# Recognizing a basic, loop-rich surface on a peroxiredoxin

A surface rich in loops, lysine and arginine poses a problem of compensation: a binder displaces water from charged groups and exposed backbone, and must offer them partners in return. The site considered here, on a thioredoxin-dependent peroxiredoxin from Actinomycetes, mixes such groups with exposed proline, leucine and tyrosine.

Target sequence: MLLYFYPAAMTPGCTTEACDFRDNLARLASLGYEVLGVSKDPIGKLCTFHERDHLSFPLLSDPDLTVHKRYGAYGEKKLYGKVHVGVIRSTFAIGADGLIELAKYNVRAKGHVESLLKTLA

Starting minibinder, 94 residues: RPPARATRAERRELLALLEAFFAAYDRAEDSEWARDPEVRRLGRRLGRAFQEGDLGIPRRARERLADLFYEALTQGDDETRERVLSAARRYVAQ

A model of the two together, with the target as the first chain:
């Protein structure tokens, strides 16, 4: 399984990332991976996002951040003297035994899925 | 401290720093971009300009540009990047 965290549904970066996952589901499946996206947005907003962009993989709502914090996908991010607290764009490859095989924190939206495909191959 | 408004040359330097930063950002590896030496160097320069006013940029303008810049880093896509670059270009043109 590939579990990825993104800051907010229907924003430009999050849409780019989700659409890139959507467009590469067959390639990821050939490597043995299914995709699950996680955000703090309410279920209704995720349903709209899923329908609008024809996302053919599940989106999970984690509005109390329980799953985010378990994976370290929420926290303090210091960027050039500014401290920002929020969702950290991240991706985890999880094996059949439930153990994390790969963890990528603070990733870019653009190009991330292609980078993952190279790493997982 | 410089005057309340940045000179045309200082405004052009800010735009050049932003452009150089994103060029280095694009050359860096996906999950390694924050550790890239050139990205770090240019990022620290931009941080000083936004927080300490090193290029003489008035607080309202640098707060606005800084917010757009951090949004571009948070989203990591071309659209949010163009928002900060467009704002910087408009600022230079004043």
């Amino acid at each position: 399984m590939l579990l990825y965290f993104y800051p907010a549904a229907m924003t430009p970066g999050c849409t780019t990332e989700a659409c890139d996952f959507r467009d590469n589901l067959a390639r990821l499946a050939s490597l043995g991976y299914e995709v699950l996206g996680v955000s703090k947005d309410p279920i209704g907003k995720l349903c709209t996002f899923h329908e609008r962009d024809h996302l053919s993989f599940p989106l999970l709502s984690d509005p109390d951040l329980t799953v985010h914090k378990r994976y370290g996908a929420y926290g303090e991010k210091k960027l050039y003297g500014k401290v920002h607290v929020g969702v950290i764009r991240s991706t985890f490859a999880i094996g059949a035994d439930g153990l994390i095989e790969l963890a990528k924190y603070n990733v870019r939206a653009k190009g991330h899925v292609e980078s993952l495909l190279k790493t997982l191959a | 401290r410089p005057p309340a408004r940045a000179t045309r040359a200082e405004r052009r330097e800010l735009l050049a720093l932003l452009e150089a930063f994103f060029a280095a950002y694009d050359r860096a590896e996906d999950s390694e971009w924050a550790r890239d030496p050139e990205v770090r160097r240019l990022g620290r320069r931009l941080g000083r300009a936004f927080q300490e006013g090193d290029l003489g940029i008035p607080r309202r303008a640098r707060e606005r540009l800084a917010d757009l810049f951090y949004e571009a880093l948070t989203q990591g896509d071309d659209e949010t990047r163009e928002r900060v670059l467009s704002a910087a270009r408009r600022y230079v043109a004043q």

None of these binders has been made or assayed, and all structures and binding effects are predictions. Each variant is compared with the parent sequence, meaning the best design up to that point.

## Around target K82, R108 and K110

The first variant, Y70F, removes the hydroxyl from a helix 3 tyrosine that rests against target L79 and K82. Predicted affinity is essentially unchanged, and the parent sequence stays. The variant cannot be placed reliably on the target, but the result suggests that the hydroxyl is dispensable here.

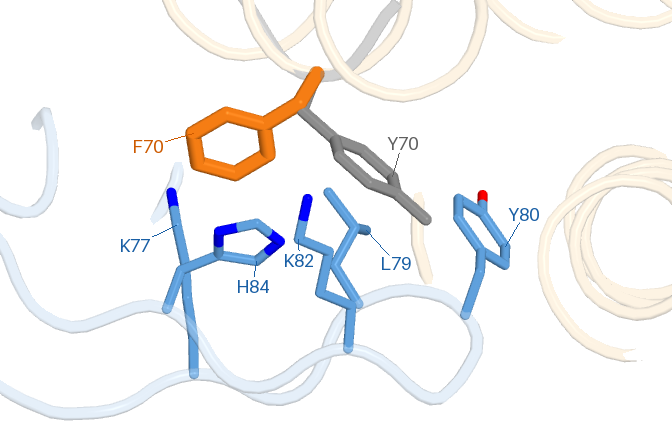
Y70F is shown near target L79, Y80 and K82, with the old side chain gray, the new one orange and target residues blue. Dashes in these pictures mark polar contacts in a single prediction; the text counts only contacts that most of the models share.

Y25W and T74P come together. Binder Y25 lies against target R108 and hydrogen-bonds to it through its own backbone, while the backbone of binder T74 bonds to target R89. The predicted effect is negative. No dependable pose emerges; either the bulkier ring or a proline straining helix 3 could be responsible.

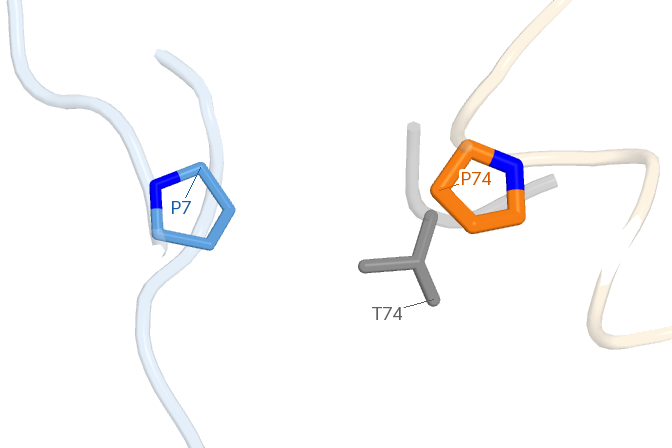
T74P is shown beside target P7.

D77K and D78S replace neighboring aspartates, the first lying against target P12 and G13, the second forming a salt bridge with target K110. Predicted affinity is lower. The new contacts are uncertain, but a more positive binder plausibly suits this basic surface less well.

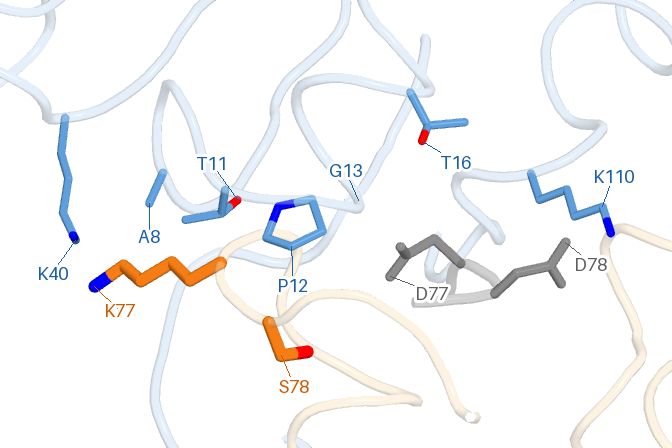
D77K and D78S are overlaid on the parent pose near target P12, G13 and K110.

D67E lengthens a helix 3 acid that pairs with target K82. The predicted effect is about neutral, and the mutation is not retained. The glutamate holds no consistent contact, which suggests that the original salt bridge contributes little.

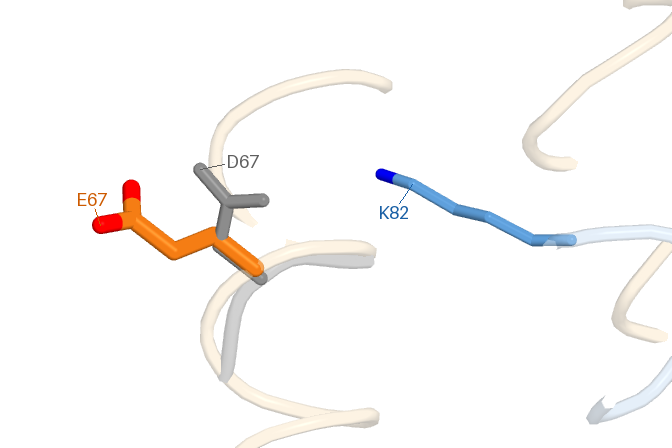
D67E is shown with target K82.

Y25R replaces the ring lying on target R108, and E29A removes an acid that only grazes that arginine. The pair lowers predicted affinity. Without a trustworthy pose, repulsion between the arginines is only a reasonable guess.

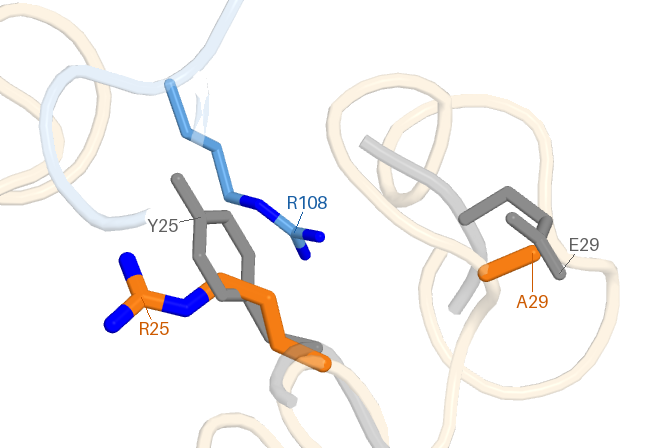
Y25R and E29A are overlaid on the parent pose beside target R108.

D30Q alters a loop aspartate that hydrogen-bonds to target H112 and the R108 backbone and touches S115. Its companion, Y70S, removes the ring against target L79 and K82. Here the predicted effect is negative. The geometry is unresolved, and lost charge or lost packing could each account for the result.

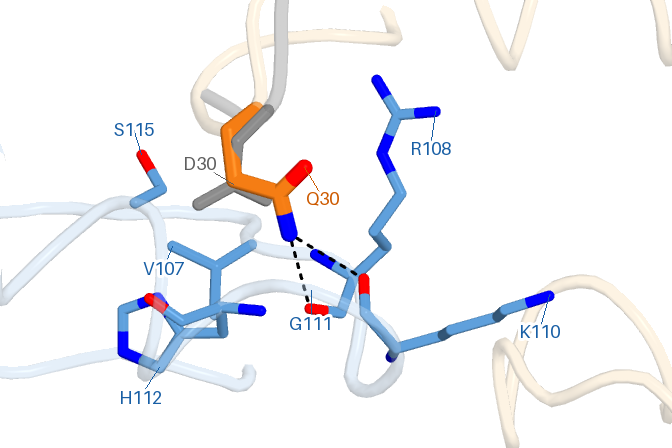
D30Q is shown among target R108, H112 and S115.

Y25I and T74G change the tyrosine on target R108 and the threonine whose backbone meets target R89. Predicted affinity comes out lower, with no reliable placement. Isoleucine lacks a flat face to lay against arginine, and glycine may loosen the helix.

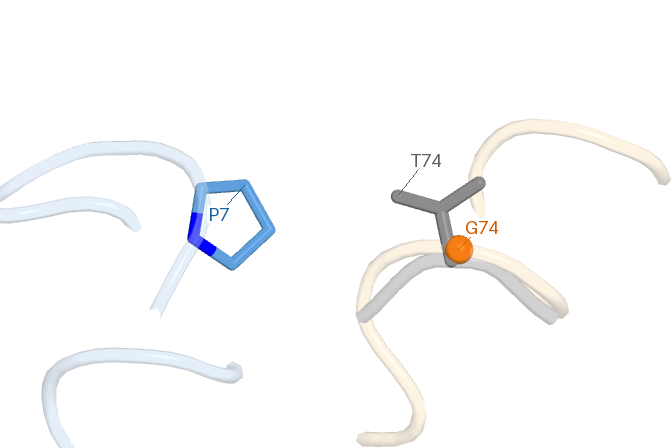
T74G is overlaid on the parent pose near target P7.

## The target's Y80 turn and R108 loop

E29D shortens the acid at the edge of target R108, while Q51F replaces a helix 2 glutamine that bonds to the target Y80 backbone and touches G81. Predicted affinity is higher, and both mutations enter the parent sequence.

Binder F51 now lies against target K82, D29 remains marginal, and binder D30 gains a backbone-to-backbone hydrogen bond with target R108. A ring against the lysine's hydrocarbon stem may be worth more than the glutamine's hydrogen bond, although the loop adjustment could also contribute.

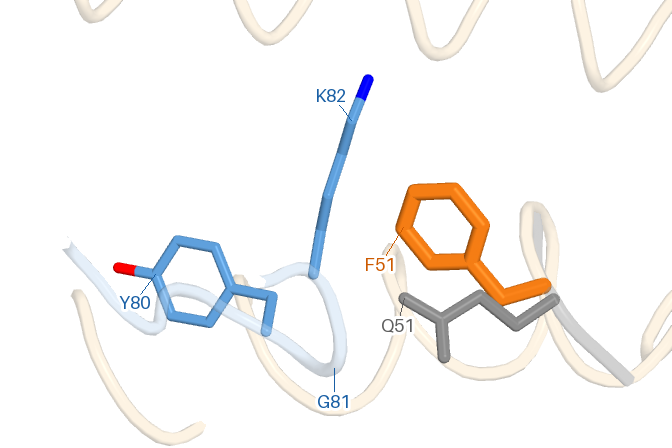
Q51F is shown with target Y80, G81 and K82.

In the next variant, D26Y changes a residue that skims target R108, and G76Q changes a loop glycine whose backbone pairs with those of target A109 and K110. The predicted effect is negative.

Binder Y26 packs against target R108 and K110, and binder Q76 bonds to target R89 and the A109 backbone. However, binder T74 loses its bond to target R89, and binder Q75 loses those to target T11 and G13. The new contacts apparently fail to repay the disturbed network.

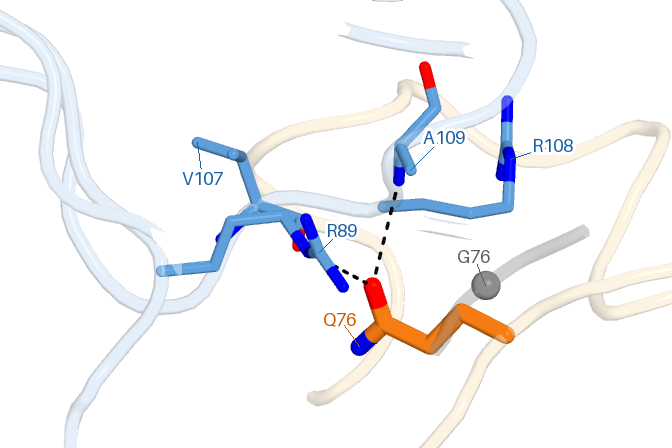
G76Q is shown near target R89, R108 and A109.

G47V and G76Y add side chains to a helix 2 glycine in faint contact with target Y80 and to the glycine paired with target A109 and K110. Predicted affinity is much lower. The pose is uncertain, but crowding at either position is plausible.

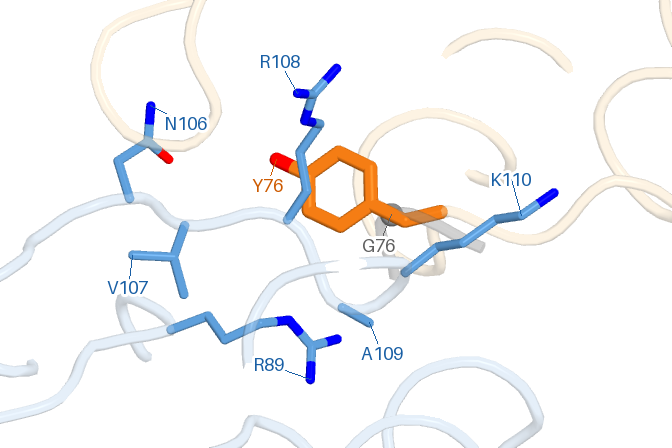
G76Y is shown with target R89 and residues N106 to K110.

A28S changes an alanine whose backbone bonds to target R108, and L73V shortens a leucine that lightly brushes target L79 and Y80. Together they have a strongly negative predicted effect. No credible pose is available, and the old contacts do not explain so large a loss.

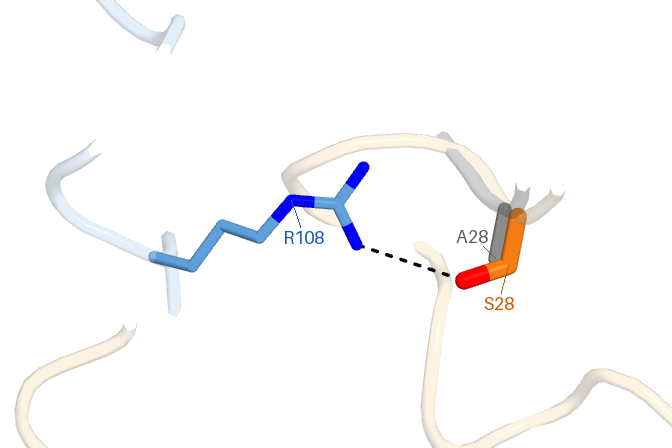
A28S is shown beside target R108.

V39W and G47W place tryptophans at helix 2 positions that scarcely reach target Y80. Predicted affinity is far lower. The complex is poorly defined; the large rings may obstruct the target tyrosine or disrupt the binder's own packing.

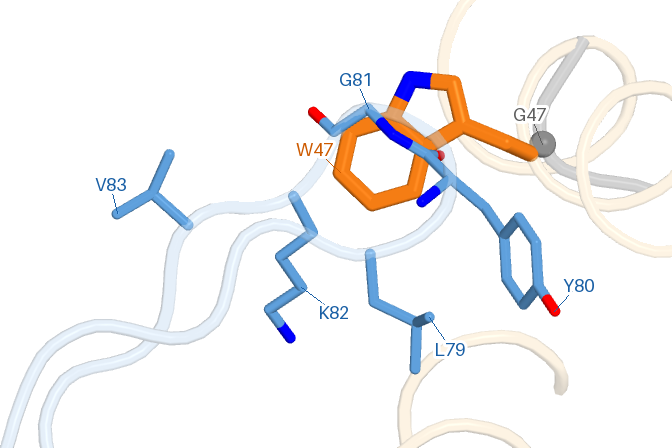
G47W is overlaid on the parent pose near target L79, Y80 and G81.

## Target P7, N106 and the strands flanking Y80

T74E puts an acid at the helix 3 position whose backbone bonds to target R89. The predicted effect is positive, and the mutation is carried forward.

Binder E74 keeps that bond, packs against target P7 and forms a salt bridge with target K77, although binder D30 loses its packing on target R108. This single mutation earns the credit, probably because glutamate combines reach with complementary charge. The proline and glycine tried earlier offer neither.

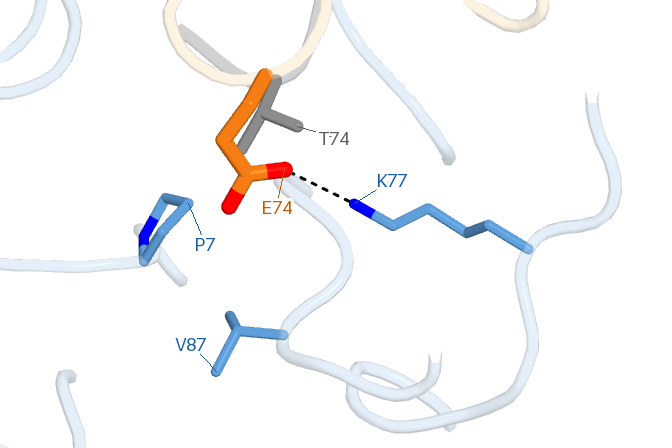
T74E is shown with target P7, K77 and V87.

A34V enlarges a loop alanine on the fringe of target L79, Y80 and N106, while E52R reverses a charge with no persistent target contact. The pair gives higher predicted affinity and joins the parent sequence.

Binder V34 settles against target N106, and binder D30 regains its packing on target R108. Binder R52 stays unengaged, and binder E32 loses its contacts with target Y105 and N106. Better loop packing may explain the gain, but the mutations are not tested separately.

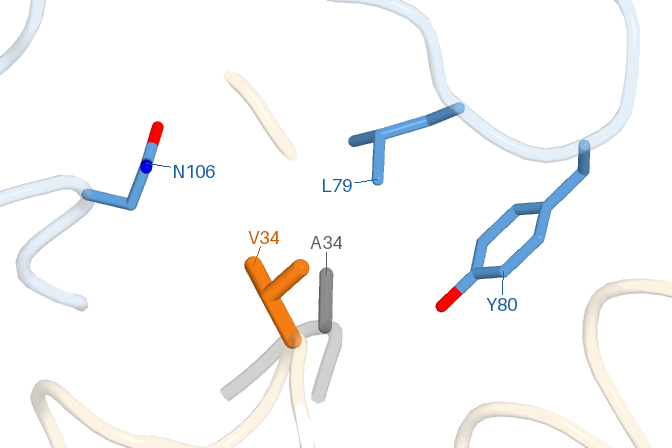
A34V is shown near target L79, Y80 and N106.

D26V replaces the aspartate skimming target R108. It comes with Y70R, at the tyrosine that covers target L79 and K82 and by now also bonds to the L79 backbone. The predicted effect is strongly negative.

Binder V26 remains peripheral. Binder R70 touches target L79 and H84 without the K82 contact or the hydrogen bond, and binder F51 slips off target G81. Exchanging an aromatic ring for a cation among lysines is a likely, though unisolated, cause.

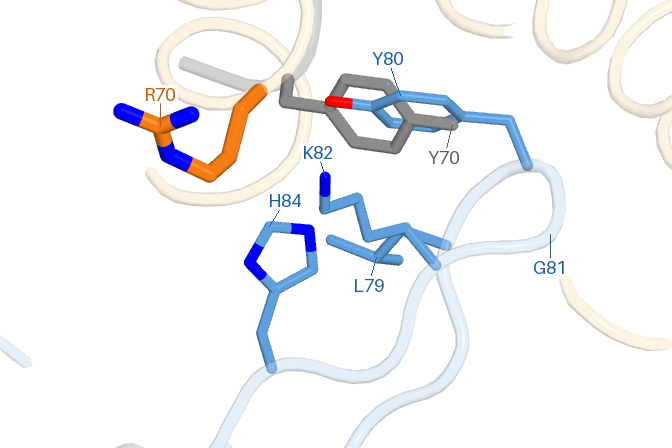
Y70R is shown among target L79, K82 and H84.

R44V changes an arginine that just reaches target Y80, and F51W enlarges the ring on target G81 and K82. Predicted affinity ends up much lower.

Binder V44 stays marginal, W51 keeps the packing, and binder W51 and Y70 both gain hydrogen bonds to the target Y80 backbone. These contacts do not explain the loss.

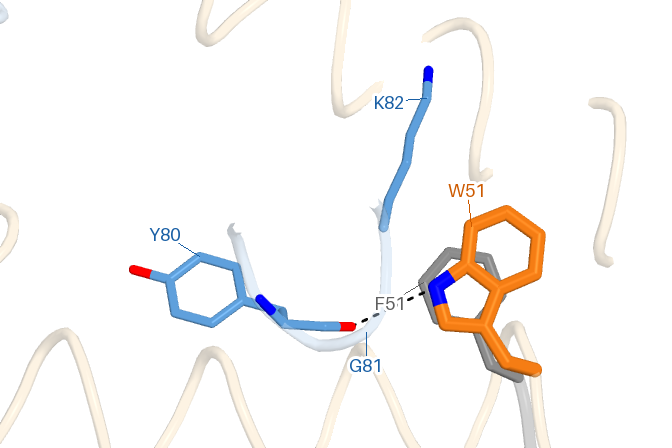
F51W is shown with target Y80, G81 and K82.

## The interface as a whole

The best design carries E29D, A34V, Q51F, E52R and T74E. Its predicted affinity is far higher than that of the start, and its interface is modelled with confidence. In this model, binder E74 hydrogen-bonds to target H84 in place of the K77 salt bridge, so its exact partner is less certain than its predicted benefit.

Final sequence: RPPARATRAERRELLALLEAFFAAYDRADDSEWVRDPEVRRLGRRLGRAFFRGDLGIPRRARERLADLFYEALEQGDDETRERVLSAARRYVAQ

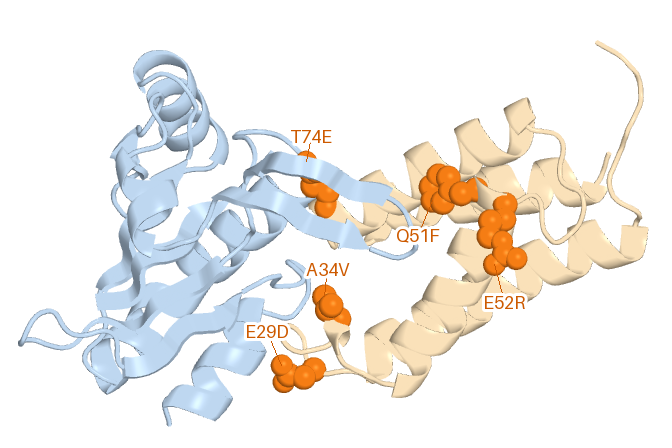
The final complex is shown with the target pale blue, the binder pale orange and side chains that differ from the start as orange spheres.

The predictions favor aromatic rings at binder positions 21, 51, 69 and 70 around target L79 to K82, with phenylalanine at 51 and either tyrosine or phenylalanine at 70. Along the target's N106 to H112 stretch, they favor a binder that retains Y25, D30, W33, V34 and D78, combining packing and backbone hydrogen bonds with negative charge. Glutamate at binder position 74, followed by Q75, G76 and D77, links target P7, the T11 to G13 segment, R89 and K110.

The predictions disfavor variants that add bulk at binder glycines 47 and 76, put positive charge at binder positions 25, 70 or 77, or remove the ring at 70. These cautions all rest on paired mutations. Extra contacts alone do not ensure higher predicted affinity, especially when they displace existing hydrogen bonds.